# Binder swaps against copper resistance protein C

The target is copper resistance protein C from unclassified Gammaproteobacteria.

Target sequence: MNMSFVLLIIGLGFATLCDAHAHLKDSQPADGSVVTIAPDNLVLRFSEAARVTALALHRVGEAERKLVPLPTAPAQQVTVPLSKLGPGKYVVTYRVVSVDGHIMSGELHFTIAPSARPTAPKASQDQTP

Starting minibinder: SAEDAFYMGQLKHVKSMKTDKEIEDYVNAMDDDVVFDWATWFVKNIKNSPKLKKAINKYKANPDTAQELKDQLAKELIKFRDQ

Folding the sequences together gives this model.
Amino acid sequence: MNMSFVLLIIGLGFATLCDAHAHLKDSQPADGSVVTIAPDNLVLRFSEAARVTALALHRVGEAERKLVPLPTAPAQQVTVPLSKLGPGKYVVTYRVVSVDGHIMSGELHFTIAPSARPTAPKASQDQTP
Amino acid sequence: SAEDAFYMGQLKHVKSMKTDKEIEDYVNAMDDDVVFDWATWFVKNIKNSPKLKKAINKYKANPDTAQELKDQLAKELIKFRDQ
């Protein structure tokens, strides 16, 4: 009697190996940035399609609040409306589920400073327009 | 569909979890509306559970019942893992 080919089934699972994890590629506002105008939206862009399963915002010194609604379908780009934000330092926390079911978490920070000079988060060396 | 592939990936991850608490924590880490979407998909595509359908309908009528929905989805996922 032949032993079953259970090993064959295990081998098929490796097909999800390469691009299973979503990582935050960029955001608007950019992580670490200082903006002079309160943004109307938060935009998150991931390296792969992901489902955002939790998203929260707080101004430093204040309680966090959930950002809703969350998209119902997986996507590489997620846009969530922001209510009127005052000046201050903000922390966004996010949790996403990648296609292989793993939860990945992260934070990004931005500052709303109406009096700040308009520059990139890192000072750019090439300024000639 | 991309949605089906996504939720199937989550089910595969659940099957790798060793304890019931891991599954409960996984479900509880998600926002209520995300759990509602997953539970709705599960009933349509995996198992037409009467208790889970009831919890889905309660959540539609009253979002304050979200914890019952999370508890019922976790119970169904535990059963799914144990198959």

All structures and outcomes below are computed predictions, and no affinity has been measured.

## 1. p.Val34Gly

Val34, in the binder's third helix, packs against target strand residues Arg51 and Thr53. Predicted affinity following p.Val34Gly turns out lower than that of the starting design.

The candidate has no reliable binding pose. Glycine removes the side chain and tends to destabilize helices, either of which could loosen this contact. The starting design remains the running best.

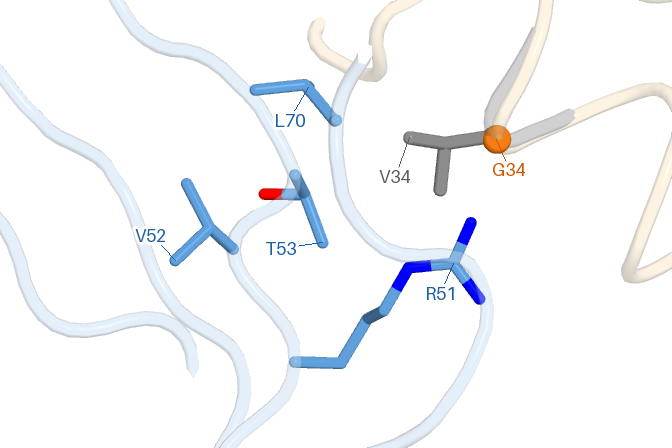
The p.Val34Gly swap overlaid on the earlier pose, with the old side chain gray, the new one orange, and target residues including Arg51 and Thr53 blue. Here and below, any dashes link polar atoms that lie close in one sampled model; the text goes by what most predictions agree on, which may be fewer bonds.

## 2. p.Val34Glu

The same valine, resting on target Arg51 and Thr53, becomes an acidic residue. Taken on its own, p.Val34Glu appears to disfavor binding in the prediction.

The binder cannot be placed with confidence, and the swap is dropped. Although glutamate could in principle pair with the arginine, the position probably needs nonpolar surface more than charge.

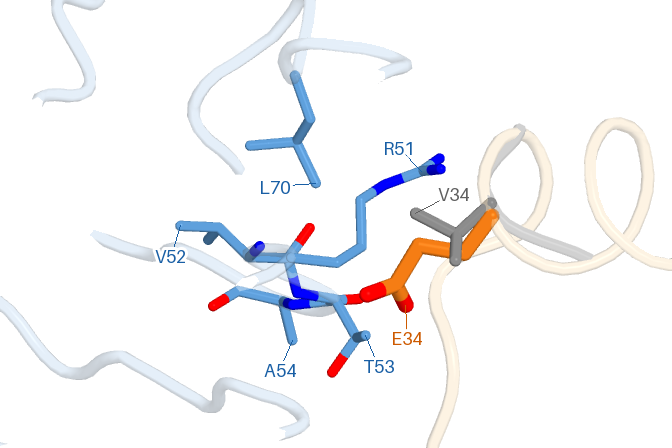
The p.Val34Glu swap overlaid on the earlier pose, near target Arg51 and Thr53.

## 3. p.Ala5Glu/p.Tyr26Pro

Binder Ala5, in the first helix, grazes target Val99. Binder Tyr26, in the second, hydrogen-bonds to the backbone of target Gly101 and lies against target Ile103. Together, the swaps are predicted to weaken binding.

No dependable pose emerges, and neither is kept. Proline removes the ring and hydroxyl and may distort the helix, but its effect cannot be separated from that of the glutamate.

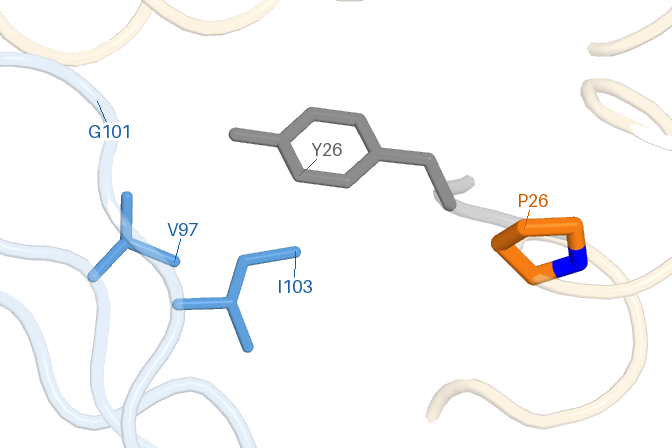
The p.Tyr26Pro swap with target Val97, Gly101 and Ile103.

## 4. p.Glu3Ser/p.Phe6Gln

In the binder's first helix, Glu3 only brushes target Thr72, whereas Phe6 packs against target Arg51, Pro74, Val97, Ser98 and Val99. Introducing p.Glu3Ser/p.Phe6Gln lowers the predicted affinity.

The modelled placement is uncertain, and the pair is discarded. Replacing an aromatic ring with a polar amide on this largely nonpolar patch is the likelier cause, though neither swap is tested alone.

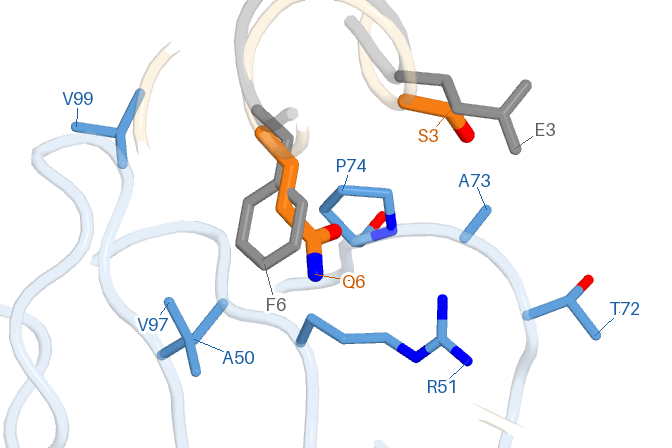
The p.Glu3Ser/p.Phe6Gln swaps overlaid on the earlier pose, near target Arg51, Thr72, Pro74, Val97 and Val99.

## 5. p.Ala5Met/p.Tyr26Phe

This candidate enlarges binder Ala5, at the edge of target Val99, and removes the hydroxyl from binder Tyr26, which contacts target Gly101 and Ile103. The modelled interaction suffers.

With no trustworthy pose, the new contacts are unknown. Phenylalanine keeps the ring, so the lost hydrogen bond to the target backbone may matter, although the methionine could also be responsible. The running best is unchanged.

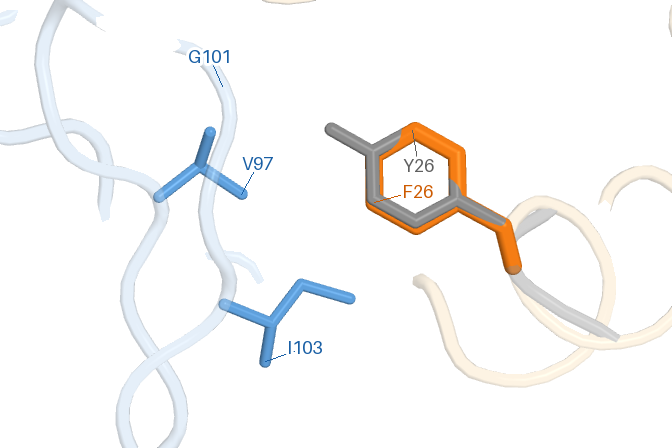
The p.Tyr26Phe swap with target Val97, Gly101 and Ile103.

## 6. p.His13Arg/p.Asp31Pro

His13, in the binder's first helix, packs on target Gly101 and His102. Binder loop residue Asp31 makes a backbone-to-backbone hydrogen bond with target Thr53, forms a salt bridge with target Lys66 and touches target Leu70. The sequence containing both swaps is predicted to bind about as tightly as the running best.

Arg13 retains both of the histidine's contacts and adds a hydrogen bond to target His102, while Pro31 only packs on target Thr53. Binder Met30 shifts from target Thr53 to Val97, and binder Ala29 stops packing on target Arg95. Gains and losses may cancel. Neither swap is carried forward.

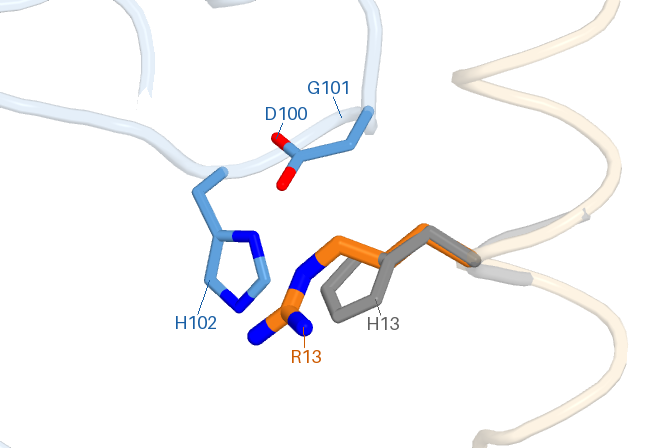
The p.His13Arg swap near target Gly101 and His102, with the old binder overlaid on the new pose.

## 7. p.Gly9Thr/p.Asp37Trp

Gly9, in the binder's first helix, lightly touches target Val99, Asp100 and Gly101. Asp37, in its third helix, forms a salt bridge with target Arg51. Predicted affinity following these swaps turns out lower.

The complex is not confidently modelled, and the pair is dropped. Tryptophan cannot supply the salt bridge, and threonine may crowd the target loop, so either could contribute.

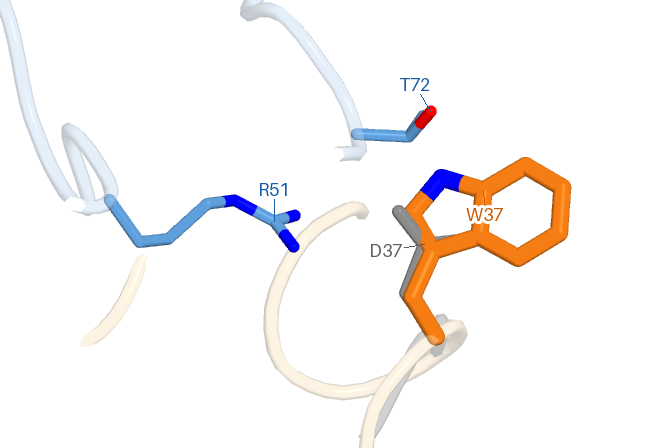
The p.Asp37Trp swap overlaid on the earlier pose, near target Arg51 and Thr72.

## 8. p.Tyr26Val

Here binder Tyr26, with its hydrogen bond to target Gly101 and packing on target Ile103, is the only residue changed. Taken on its own, p.Tyr26Val appears to disfavor modelled binding.

No convincing pose is found. Valine is short and lacks a hydroxyl, so it probably cannot replace either contact. This isolates a preference for tyrosine over valine, and the tyrosine stays.

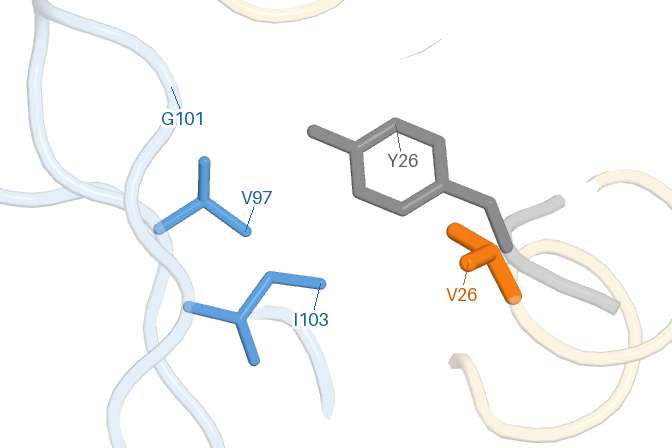
The p.Tyr26Val swap with target Val97, Gly101 and Ile103.

## 9. p.Phe6His/p.Tyr26Lys

Two binder aromatics change together: Phe6, which covers the target patch around Pro74, Val97 and Val99, and Tyr26, which meets target Gly101 and Ile103. The computed effect is to weaken binding.

The pose is again unreliable, and neither swap is kept. Histidine is smaller and more polar than phenylalanine, and lysine puts a flexible, charged chain in place of a ring. Both plausibly pack less well, but their shares of the loss are unknown.

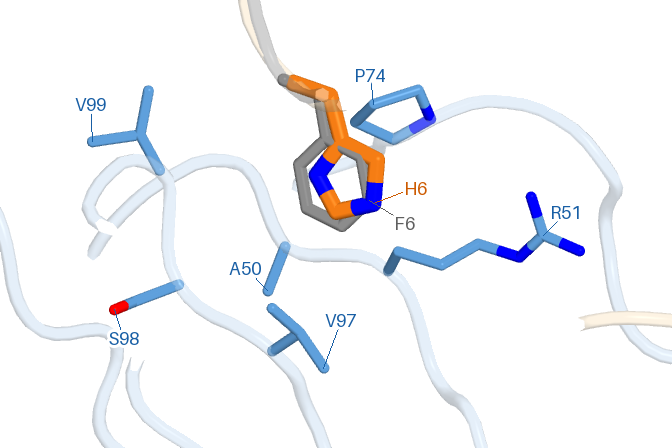
The p.Phe6His swap overlaid on the earlier pose, near target Arg51, Pro74, Val97 and Val99.

## 10. p.Val34Phe

Binder Val34, against target Arg51 and Thr53, now becomes aromatic. Introducing p.Val34Phe greatly raises the predicted affinity.

Phe34 keeps both contacts and also reaches target Val97. Elsewhere, binder Gln10 trades packing on Val97 for a hydrogen bond to the backbone of target Ser98. Binder Met30 gains contact with target Ile103, binder Asp31 gains a hydrogen bond to target Thr53, and binder Ala29 loses its contacts with target Arg95.

The ring probably fills space across the target strands that valine leaves open. A need for nonpolar bulk would also explain the glycine and glutamate results. This candidate becomes the running best.

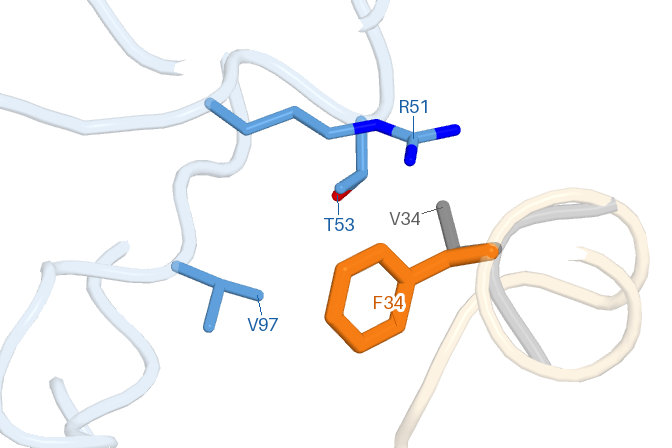
The p.Val34Phe swap near target Arg51, Thr53 and Val97, with the old binder overlaid on the new pose.

## 11. p.Gln10Lys

In the running best, first-helix residue Gln10 hydrogen-bonds to the backbone of target Ser98. The predicted interaction between the target and the p.Gln10Lys variant suffers severely.

The candidate lacks a credible pose and is discarded. One possible reason is that a positive charge is poorly accommodated so close to the target's nonpolar Val97.

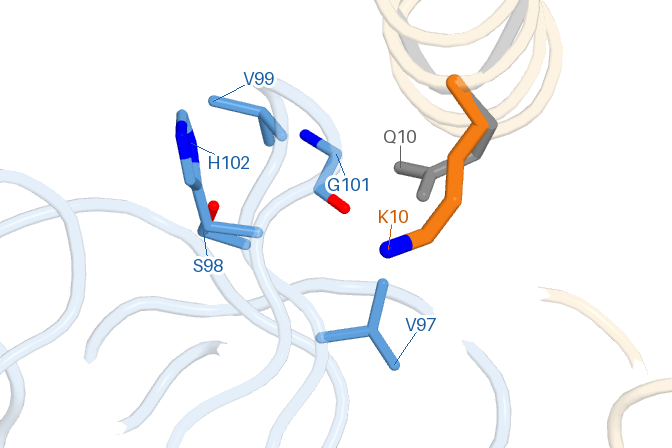
The p.Gln10Lys swap overlaid on the earlier pose, near target Val97, Ser98 and Gly101.

## 12. p.Asp33Thr

Asp33, in the binder's third helix, makes only glancing contact with target Arg51. The sequence containing p.Asp33Thr is predicted to bind more loosely.

Thr33 grazes the same arginine, while binder Ala29 regains its backbone hydrogen bond to target Arg95 and binder Met30 picks up target Val97. These contacts do not explain the decline, though losing a negative charge near Arg51 might. Asp33 is retained.

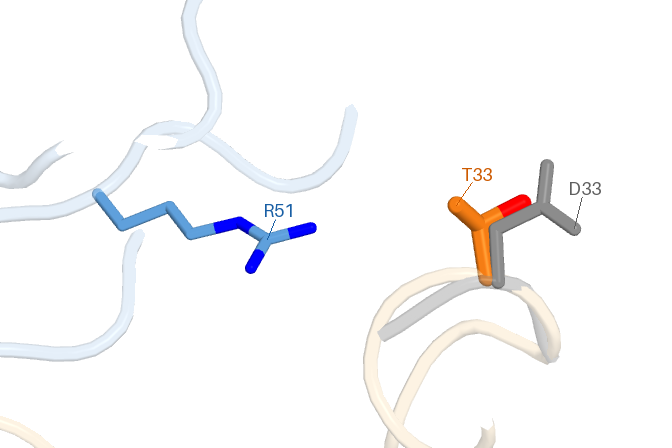
The p.Asp33Thr swap near target Arg51, with the old binder overlaid on the new pose.

## 13. p.His13Lys

Binder His13 rests on target Gly101 and His102. Predicted affinity following p.His13Lys turns out much lower.

Lys13 keeps the contact with Gly101 but not with His102. Arginine kept both in candidate 6, albeit in a different background and with a second swap. A flat side-chain group able to lie against target His102 may therefore matter more than charge. The histidine stays.

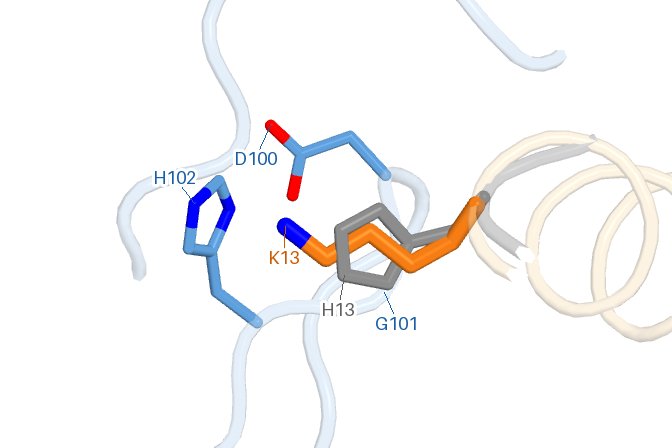
The p.His13Lys swap near target Gly101 and His102, with the old binder overlaid on the new pose.

## 14. p.Gly9Thr

Binder Gly9, which skims target Val99, Asp100 and Gly101, is now changed without a second swap. Taken on its own, p.Gly9Thr appears to disfavor binding in the model.

Thr9 still brushes target Val99 and Asp100, but binder His13 loses its packing on target His102. The branched side chain may hold the helix slightly away from the target, and the swap is not kept.

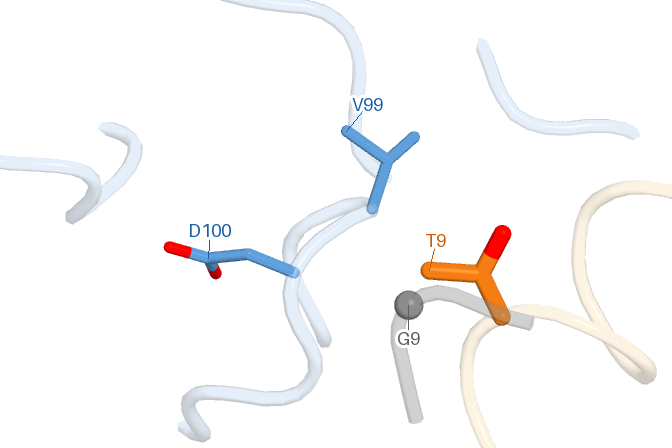
The p.Gly9Thr swap with target Val99 and Asp100.

## 15. p.Tyr7Phe/p.Phe36Val

Tyr7, in the binder's first helix, hydrogen-bonds to target Arg51. Phe36, in its third helix, has no stable contact with the target. The pair is predicted to strengthen binding.

Phe7 only grazes target Arg51, and Val36 stays off the interface. The hydrogen bond thus seems dispensable, but the contacts do not explain the gain, and neither swap can be credited alone. Both enter the running best.

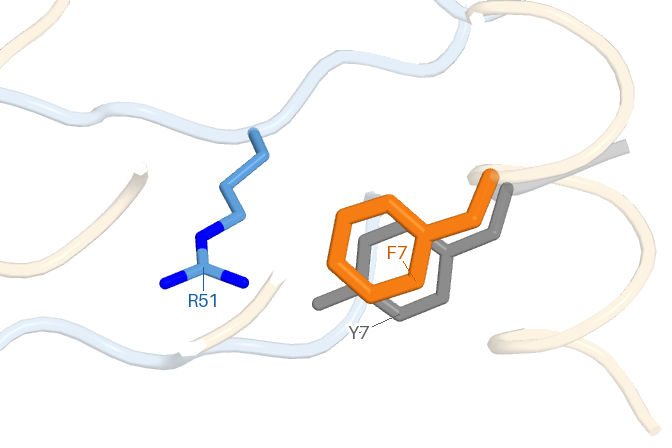
The p.Tyr7Phe swap with target Arg51.

## 16. p.Ala61Lys

Ala61, in the binder's fourth helix, makes no lasting contact with the target. Introducing p.Ala61Lys leaves the predicted affinity about the same.

Lys61 is also away from the interface, which probably accounts for the tolerance. The swap is not adopted.

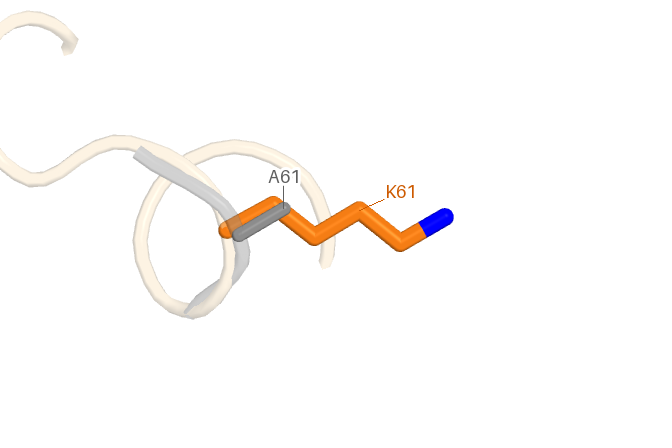
The p.Ala61Lys swap, with no target residue close enough to be drawn.

## 17. p.Gln10Leu

Binder Gln10, hydrogen-bonded to the backbone of target Ser98, is replaced by a nonpolar residue. The modelled interaction benefits.

Leu10 gives up the hydrogen bond and packs on target Val97 and Gly101. Together with the lysine result, this suggests that the position favors hydrophobic packing and tolerates a neutral amide better than a positive charge. The swap joins the running best.

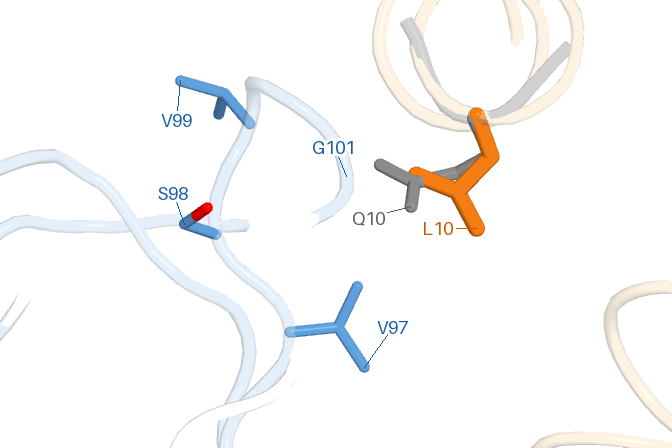
The p.Gln10Leu swap with target Val97, Ser98 and Gly101.

## 18. p.Ala61Lys

Binder Ala61, still without a steady target contact, is swapped again, now alongside Leu10. The resulting sequence is predicted to bind with essentially unchanged tightness.

As before, the lysine does not engage the target, and alanine is retained.

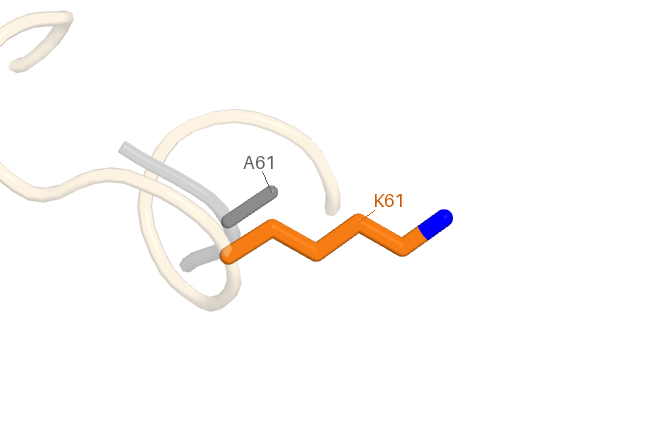
The p.Ala61Lys swap, with no target residue within drawing range.

## 19. p.Ile23Val

Ile23, in the binder's second helix, has no persistent contact with the target. Predicted affinity following p.Ile23Val turns out roughly unchanged.

Val23 likewise stays clear of the target, and removing one methylene group probably disturbs the binder little. The swap is not carried forward.

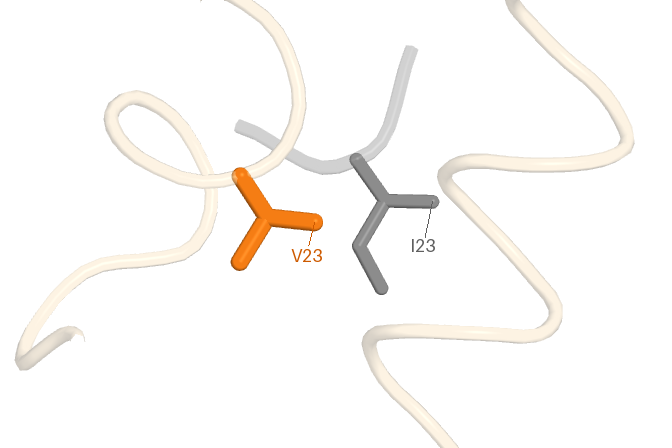
The p.Ile23Val swap, with no target residue near enough to be shown.

## Final design and target preferences

The overall best is candidate 17, which carries p.Tyr7Phe/p.Gln10Leu/p.Val34Phe/p.Phe36Val. Its interface is confidently modelled, and it is predicted to bind far better than the starting design.

Final sequence: SAEDAFFMGLLKHVKSMKTDKEIEDYVNAMDDDFVVDWATWFVKNIKNSPKLKKAINKYKANPDTAQELKDQLAKELIKFRDQ

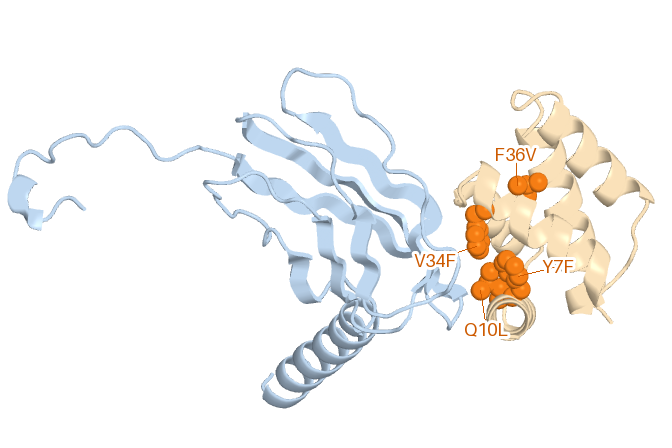
The final complex, with the target pale blue, the binder pale orange and the side chains that differ from the start as orange spheres.

The predictions favor nonpolar coverage of target Val97 and its neighbors. Binder position 34 does best with an aromatic ring spanning target Arg51, Thr53 and Val97, and position 10 with leucine against target Val97 and Gly101. Binder Phe6 completes this patch by reaching target Pro74 and Val99, although its replacements are tested only in pairs.

Around that center, the predictions favor binder Tyr26 for its hydrogen bond to the backbone of target Gly101, a flat side chain such as histidine at position 13 against target His102, and glycine at position 9. Binder Met30 joins Tyr26 on target Ile103. Binder acids meet the target's arginines: Asp37 pairs with Arg51, Asp33 lies near it, and Asp31 pairs with Arg95 while hydrogen-bonding to Thr53. Of these acids, only Asp33 is tested alone.

The predictions disfavor glycine or glutamate at binder position 34, lysine at 10 or 13, threonine at 9 or 33, and every tested candidate that lacks Phe6 or Tyr26.